# Substitutions in an antibody Fv against DsrB

The target is the protein DsrB from Chimaeribacter.

Target sequence: MQVNDLVTVKTDGGPRREGVILAVEQFNEGVMYLVQLEDYPTGIWFFNEVDSLDGTFVEPRTPPSSS

Starting Fv, with heavy and light chains each numbered sequentially: VH: QVQLQQSGPELVRPGASVKMSCKASGYTFDYYFIHWVKQRPGQALEWIGMIFHYNGMTTLNQKFRGKATLNVDKSSNTAYMQLSSLTSEDSAVYYCARGNLGFDYWGQGTTLTVSS VL: DIQMTQSPASLSASVGETVTITCRASENINNYLTWYQQKQGKSPQLLVYNANNLAEGVPSRFSGSGSGTQFSLKINSLQPEDFGGYFCQHSLGSPKTFGGGTKLEVK

Modelled complex:
């Protein structure tokens, strides 16, 4: 996943939200993504930890087929 | 609104260590980095590193590995930076800052003077 | 590390003049270039993010432009409060690096 990719993000107890990746920071423990959401145009950081038991916070979103 | 309040000025001798703080308020999410920046007159600002408030994950500028140590205390919403083995080259103003598409919140700065 | 080269280092100008400050990145940073203003003895203040977006409350006489490796900050019709320091920063990965700064002084 890279900058400008369409994604969904895991929320705490709610449905996954749609967003766009604004930045990526690499760590040995996993990857941090800055994700733009409708109410956070400058983004919120999410962490995809390697081998997380809570699953993946940021996942690719395949948009519906055009037309 | 986000405010970053830094600890007061420090006057220390060479070889000592110092620990300075950056207390954040006005934000309800734990998912942000605190950045630390060094400013000396006549020199470019230097990014020291960043720490993720939620889990304490840290990235340091390689220039500051062994010099700076970053920590966070979630219960007090406070980030800390420790500088070790101080020399006159460490005399500077140190800022903490926060932001995603640029640092839009800065602390007031902590002046460190290392004097023999 | 990505190097940021900022010019000029100092600049003298009069109120009402238009000035341009530039930054060059040693590698492509897309549009992840930020401009700050810093008054003597004060914390930096965000002016422009993502190369050309004005931060909240920044007057429209400021504008940023550029992409890739070449970036500019333009200040139209200088006001007395615009004198001080300016510097750029890239935010494409780590380490973050800053330009060397520009001191804008009244002539």
């Amino acid at each position: 996943m890279q900058v400008n990719d369409l994604v969904t993000v895991k929320t705490d107890g709610g449905p996954r939200r749609e967003g766009v990746i604004l930045a990526v920071e690499q760590f040995n423990e996993g990857v941090m993504y800055l994700v733009q959401l409708e109410d956070y145009p400058t983004g919120i950081w999410f962490f995809n930890e390697v081998d997380s038991l809570d699953g993946t916070f940021v996942e690719p979103r395949t948009p519906p087929s055009s037309s | 609104q986000v405010q970053l309040q830094q600890s007061g000025p420090e006057l220390v001798r060479p070889g000592a260590s110092v620990k300075m703080s950056c207390k954040a308020s006005g934000y309800t999410f734990d998912y942000y980095f605190i950045h630390w920046v060094k400013q000396r007159p006549g020199q470019a600002l230097e990014w020291i590193g960043m720490i993720f408030h939620y889990n304490g994950m840290t990235t340091l500028n390689q220039k500051f590995r062994g010099k700076a140590t970053l920590n966070v205390d979630k219960s007090s919403n406070t980030a800390y930076m420790q500088l070790s083995s101080l020399t006159s080259e460490d005399s500077a103003v140190y800022y903490c800052a926060r932001g995603n598409l640029g640092f839009d919140y800065w602390g007031q700065g902590t002046t460190l003077t290392v004097s023999s | 590390d990505i190097q940021m080269t900022q010019s000029p280092a100092s600049l003298s100008a009069s109120v009402g003049e238009t000035v341009t400050i530039t930054c060059r990145a040693s590698e492509n940073i897309n549009n992840y270039l930020t401009w700050y203003q810093q008054k003597q003895g004060k914390s930096p203040q965000l002016l422009v993010y993502n190369a050309n977006n004005l931060a909240e409350g920044v007057p429209s006489r400021f504008s940023g432009s550029g992409s890739g490796t070449q970036f500019s900050l333009k200040i139209n019709s200088l006001q007395p409060e615009d004198f001080g320091g300016y510097f750029c920063q890239h935010s494409l990965g780590s380490p973050k690096t800053f330009g060397g700064g520009t001191k804008l002084e009244v002539k």

Every structure and change in binding described here is computed, not measured.

## Heavy F29W and light S94M

Heavy F29 rests against target Y40, while light S94 grazes target E25. Would heavy F29W with light S94M loosen the binder's grip?

Result: Yes, the predicted grip loosens, so the starting design remains the incumbent, the best so far. No reliable pose emerges to show which larger side chain is responsible.

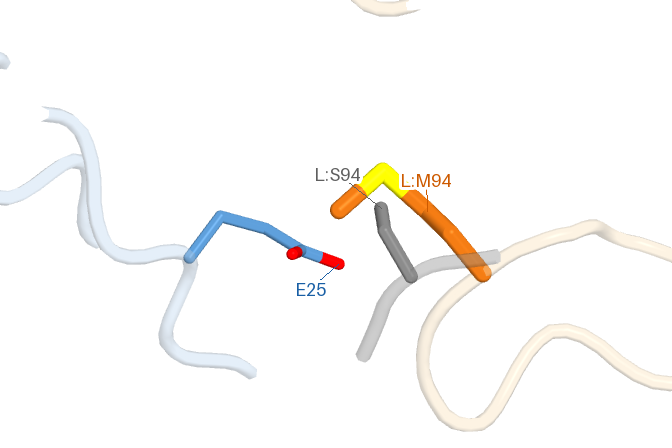
Light S94M beside target E25, with the old side chain gray, the new one orange and the target blue. Here and below, any dashes link polar atoms that lie close in one sampled model; a bond that most other predictions lack is treated as absent in the text.

## Heavy L101W

Heavy L101, in CDR-H3, nestles against target L22 and L34. Does L101W enhance affinity over the incumbent?

Result: No, predicted affinity is diminished. The pose is uncertain, but tryptophan may be too bulky for this aliphatic patch.

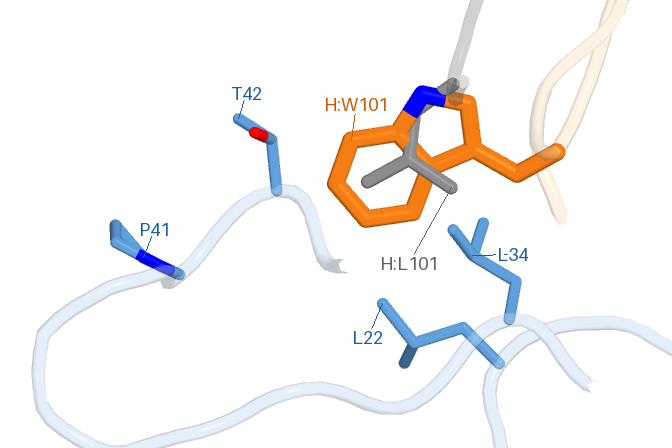
Heavy L101W with target L22, L34, P41 and T42.

## Heavy Y32L, F52L and N100E

Heavy Y32 skims target W45, and heavy F52 meets target M32 and W45. Heavy N100 touches target L34 and hydrogen-bonds to W45 and the T42 and G43 backbone. Do Y32L, F52L and N100E send binding up, down or leave it flat?

Result: Down, in the prediction. Without a dependable pose, the cost of losing aromatic rings cannot be separated from that of adding a charge.

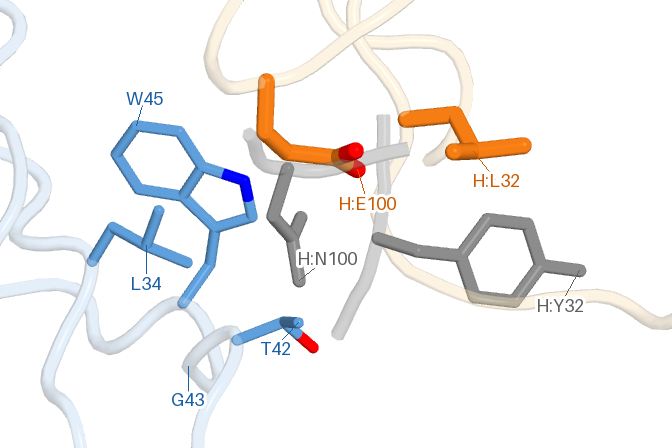
Heavy N100E and Y32L with target L34, T42, G43 and W45.

## Heavy N55R

Heavy N55, in CDR-H2, only brushes target F47. Compared with the incumbent, does N55R improve binding?

Result: Yes, predicted binding improves greatly, and this variant becomes the incumbent. Arginine forms a salt bridge with target E49, probably because it brings both reach and positive charge. Elsewhere, heavy Y31 gains contact with target Y40 and I44, plus a backbone-to-backbone hydrogen bond with W45.

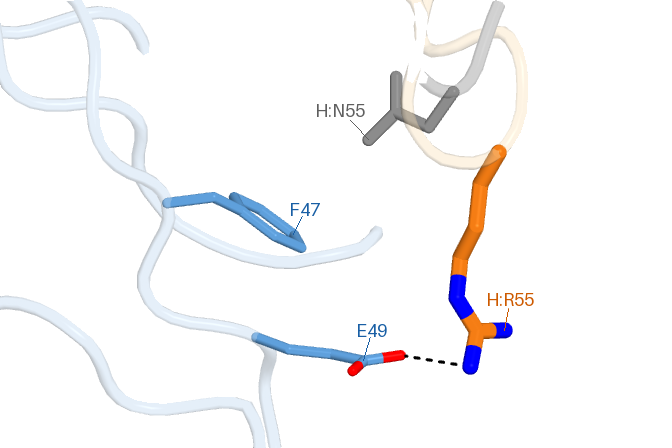
Heavy N55R with target F47 and E49.

## Heavy M57I

Heavy M57, in CDR-H2, lies against target F27, E29, M32 and F47. Does M57I make the binder stick better?

Result: No, modelled binding stays roughly level, and the incumbent stands. Isoleucine loses target M32 but keeps the rest, suggesting that a shorter hydrophobic side chain suffices.

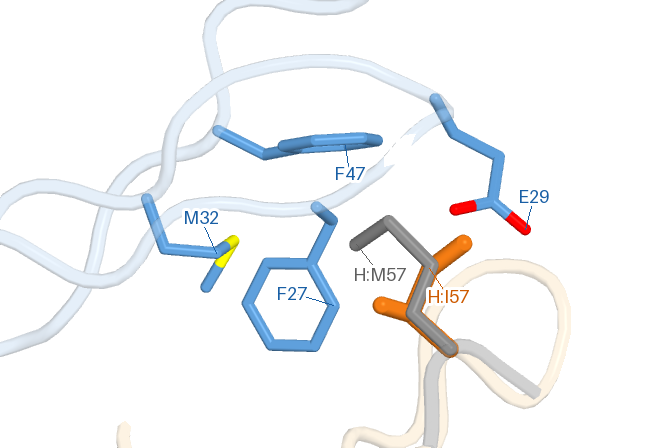
Heavy M57I with target F27, E29, M32 and F47.

## Heavy Y31S and T58Y

Heavy Y31, in CDR-H1, covers target Y40 and I44 and bonds to the W45 backbone. Heavy T58 grazes target F27. Do Y31S and T58Y impair binding?

Result: Yes, predicted binding is severely impaired. Heavy S31 merely skims target W45, while heavy Y58 adds no contact. Hydrogen bonds from heavy Y54 to target E49 and heavy G99 to target W45 also vanish. Losing the ring at heavy 31 plausibly unsettles neighboring loops, though neither substitution is tested alone.

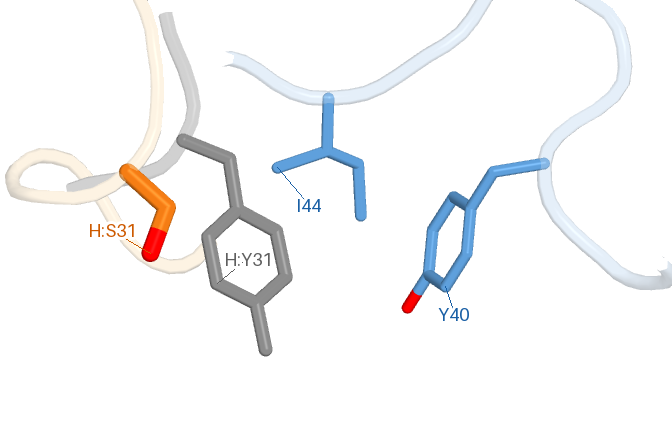
Heavy Y31S with target Y40 and I44.

## Heavy Y31M and G99V

Heavy Y31 leans on target Y40 and I44, and the backbone of heavy G99, in CDR-H3, bonds to target W45. Would Y31M with G99V loosen the grip?

Result: Yes, the computed grip loosens sharply. No trustworthy pose explains why, although valine could crowd a spot where glycine fits.

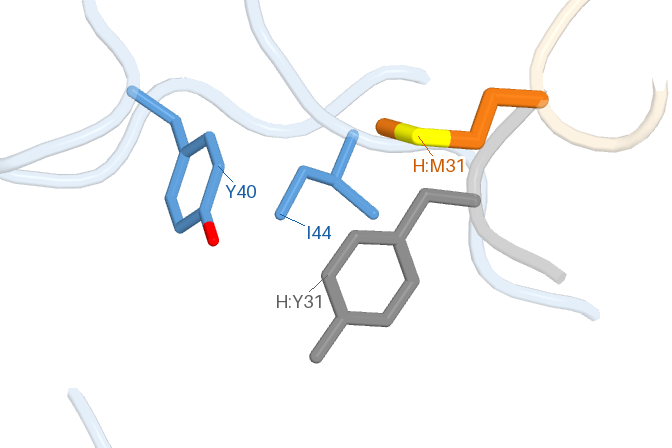
Heavy Y31M with target Y40 and I44.

## Heavy N100F

Heavy N100 touches target L34 and hydrogen-bonds to target T42 and G43. Does N100F enhance affinity?

Result: No, predicted affinity is comparable, and the incumbent stays. Phenylalanine keeps the target L34 contact without the hydrogen bonds, so nonpolar contact may offset their loss.

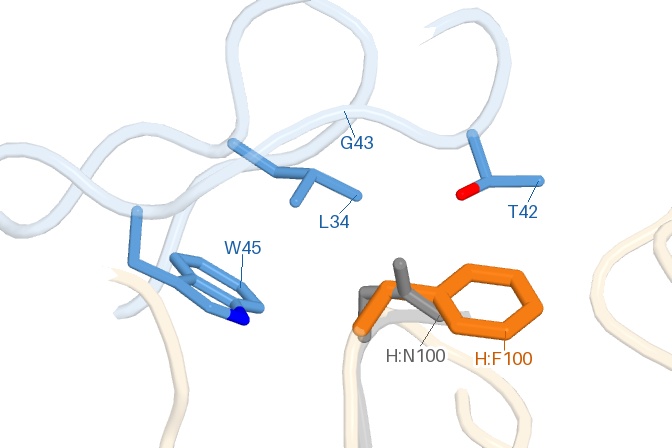
Heavy N100F with target L34, T42, G43 and W45.

## Heavy Y31G and Y32L, light G93A

Heavy Y31 and Y32 share target I44, with the former also reaching Y40 and W45. Light G93 brushes target E25. Is binding up, down or flat with heavy Y31G, heavy Y32L and light G93A?

Result: Far down, as modelled. Both heavy positions retain only glancing contacts, and light A93 has no steady partner. Heavy N100 gains packing against target W45, but heavy Y54 and G99 lose their hydrogen bonds. The missing CDR-H1 rings are a likely cause.

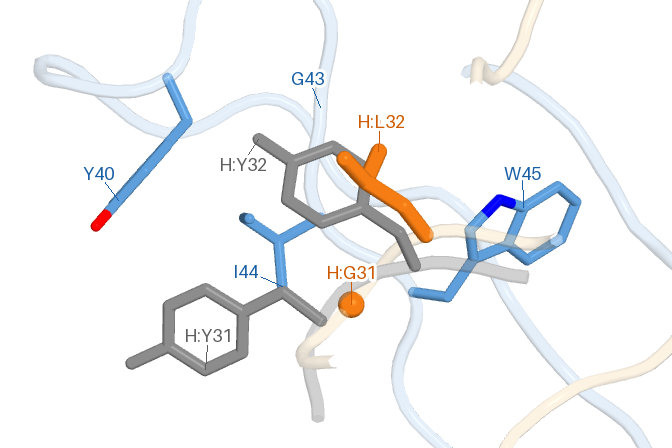
Heavy Y31G and Y32L with target Y40, G43, I44 and W45.

## Heavy Y31F

Y31F removes just the hydroxyl from heavy Y31, which sits against target Y40 and I44. Does binding improve over the incumbent?

Result: No, predicted binding is on a par, and tyrosine stays. Phenylalanine preserves those contacts and the backbone bond to target W45, implying that the hydroxyl contributes little.

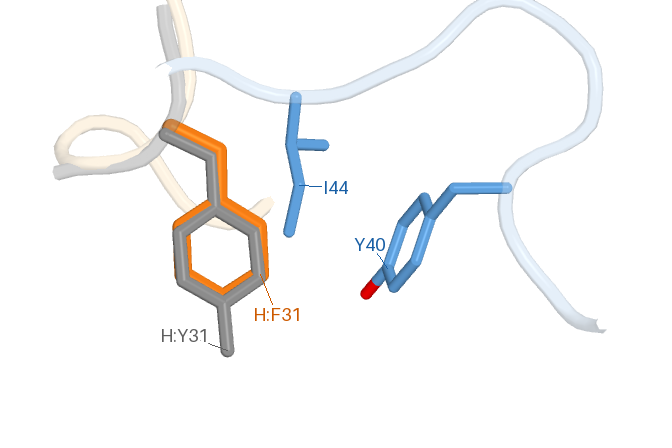
Heavy Y31F with target Y40 and I44.

## Heavy M57I and N100T, light Y32F

Heavy M57 meets target F27, E29, M32 and F47, and heavy N100 engages target L34, T42 and G43. Light Y32, in CDR-L1, hydrogen-bonds to the target L22 backbone. Do heavy M57I, heavy N100T and light Y32F make the binder stick better?

Result: Yes, computed binding improves, making this variant the incumbent. Heavy I57 keeps target F27 and F47, heavy T100 keeps only target L34, and light F32 settles against target V3 and A23. Nonpolar packing may suit this surface better than the lost hydrogen bonds. M57I alone is neutral, but no single substitution can take the credit.

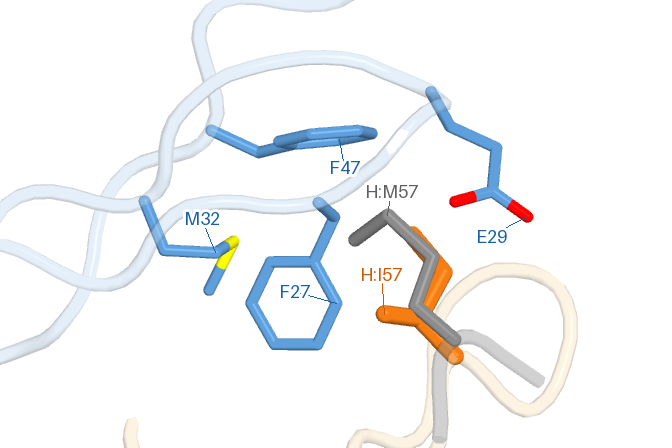
Heavy M57I with target F27, E29, M32 and F47.

## Heavy F33L and T59L

Heavy F33, in CDR-H1, contacts target F27, M32 and W45, while heavy T59, in CDR-H2, hardly reaches target F27. Do F33L and T59L impair binding?

Result: No, predicted binding improves, and both join the incumbent. Heavy L33 keeps target M32 and W45 but releases F27, which heavy L59 and M50 now cover. Heavy I57 gains target E29, and light S94 hydrogen-bonds to target E25. Together, the substitutions seem to refine the fit around target F27.

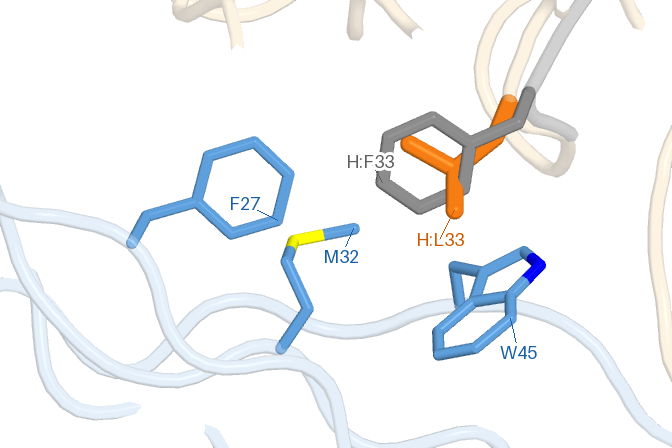
Heavy F33L with target F27, M32 and W45.

## Heavy L59S, G99W and T100I

Heavy L59 touches target F27, heavy G99 bonds to target W45, and heavy T100 meets target L34. Would L59S, G99W and T100I loosen the grip?

Result: Yes, the expected grip loosens greatly. Heavy S59 still touches target F27, heavy W99 trades the hydrogen bond for packing against target W45, and heavy I100 shifts to target T42. Light F32 loses target A23, and light S94 its bond to target E25. Extra bulk in CDR-H3 may displace the light chain.

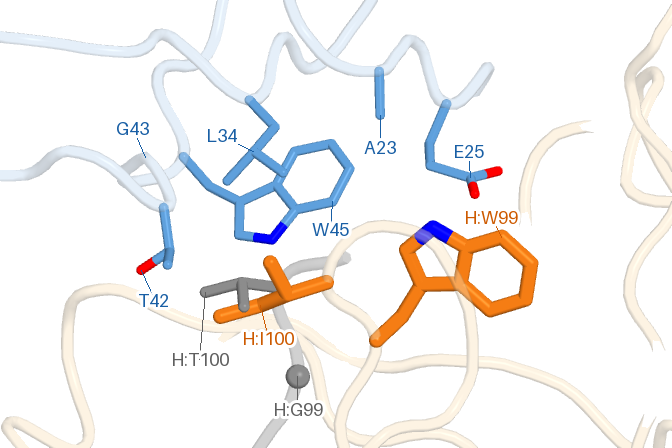
Heavy T100I and G99W with target A23, E25, L34, T42, G43 and W45.

## Heavy R55A, light F32N and Y49L

Heavy R55 pairs with target E49, light F32 covers target V3 and A23, and light Y49, in the framework, meets target T42. Do heavy R55A, light F32N and light Y49L enhance affinity?

Result: No, predicted affinity is much diminished. None of the replacements holds a steady contact, so losing the salt bridge and aromatic packing together probably explains the drop.

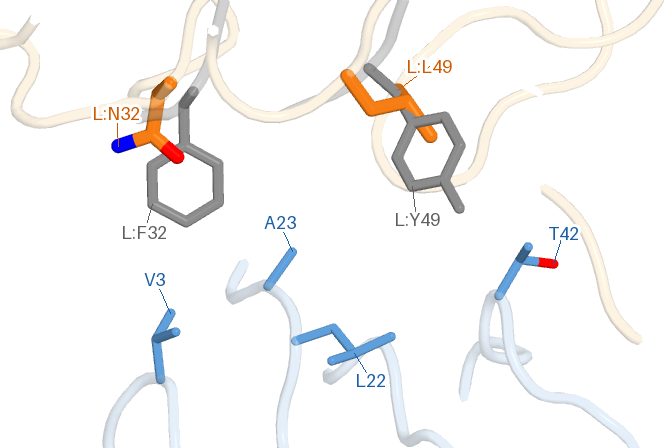
Light F32N and Y49L with target V3, L22, A23 and T42.

## Heavy Y32T and light G93A

Heavy Y32 rests on target I44, and light G93, in CDR-L3, skims target E25. Is binding up, down or flat with heavy Y32T and light G93A?

Result: Far down, by prediction. Heavy T32 only grazes target W45, and light A93 has no lasting contact. Heavy Y31 loses target Y40 and its bond to W45, and heavy Y54 loses target F47, although heavy L33 gains target E25 and F27. Heavy Y32 may brace its loop, but light G93A could share the blame.

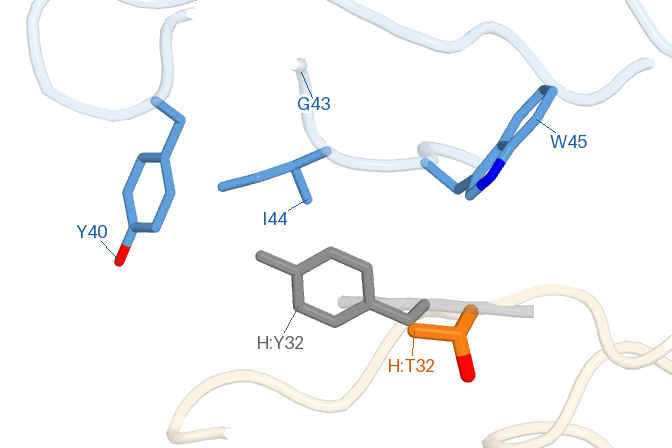
Heavy Y32T with target Y40, G43, I44 and W45.

## Heavy Y31R and L59M

Heavy Y31 lies against target Y40 and I44, and heavy L59 against target F27. Compared with the incumbent, do Y31R and L59M improve binding?

Result: No, modelled binding declines. Heavy R31 keeps target I44 and the W45 bond but exchanges Y40 for F46, while heavy M59 retains target F27. Light F32 loses target A23, and light S94 its bond to target E25. These losses apparently outweigh the new contact.

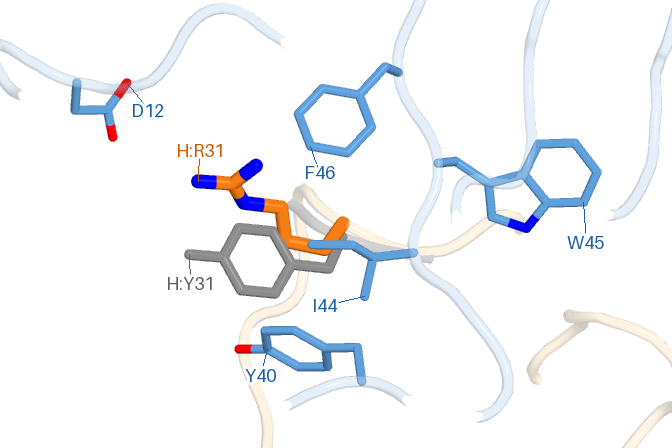
Heavy Y31R with target D12, Y40, I44, W45 and F46.

## Heavy Y31W and M50L

Heavy Y31 spans target Y40 and I44, while heavy M50, in CDR-H2, spans target E25 and F27. Do Y31W and M50L make the binder stick better?

Result: No, predicted binding worsens. Heavy W31 preserves tyrosine's contacts, but heavy L50 loses target E25 and light F32 loses target A23. Either leucine's shorter reach or tryptophan's bulk could be responsible.

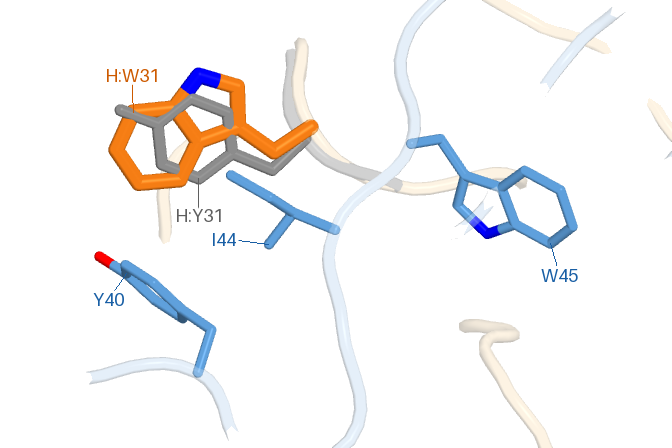
Heavy Y31W with target Y40, I44 and W45.

## The final design

The best design overall carries heavy F33L, N55R, M57I, T59L and N100T with light Y32F. It is predicted to bind far better than the start, through a confidently modelled interface.

Final sequence: VH: QVQLQQSGPELVRPGASVKMSCKASGYTFDYYLIHWVKQRPGQALEWIGMIFHYRGITLLNQKFRGKATLNVDKSSNTAYMQLSSLTSEDSAVYYCARGTLGFDYWGQGTTLTVSS VL: DIQMTQSPASLSASVGETVTITCRASENINNFLTWYQQKQGKSPQLLVYNANNLAEGVPSRFSGSGSGTQFSLKINSLQPEDFGGYFCQHSLGSPKTFGGGTKLEVK

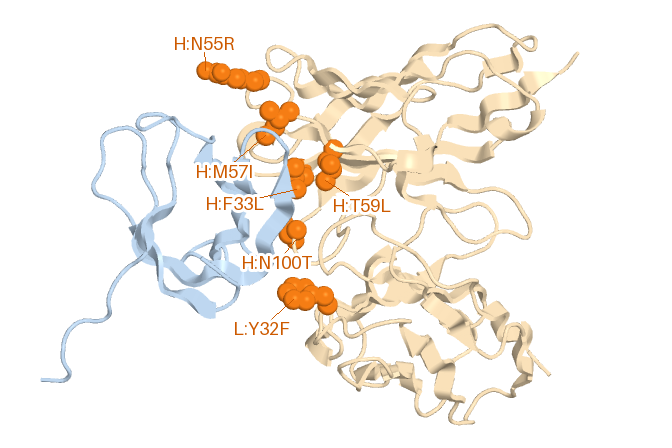
The final complex, with the target pale blue, the binder pale orange and side chains that differ from the start as orange spheres.

## What does DsrB want from a binder?

The predictions favor hydrophobic packing supported by partners for the target's glutamates. Arginine at heavy 55, the clearest single gain, joins heavy Y54 at target E49, while light K96 and S94 engage target E25.

They also favor tyrosine or phenylalanine at heavy 31 over target Y40 and I44, with heavy Y32 alongside. Aliphatic residues at heavy 33, 50, 57 and 59, together with heavy F52, suit target F27, M32, W45 and F47. Light F32 suits target V3 and A23, and heavy L101 suits target L22 and L34. Heavy 100 can give up its hydrogen bonds while touching target L34.

The predictions disfavor tryptophan at heavy 101. On the less certain evidence of combined substitutions, they also argue against small residues at heavy 31, removing the ring at heavy 32, enlarging heavy G99, and stripping away the heavy R55 salt bridge along with the rings at light 32 and 49.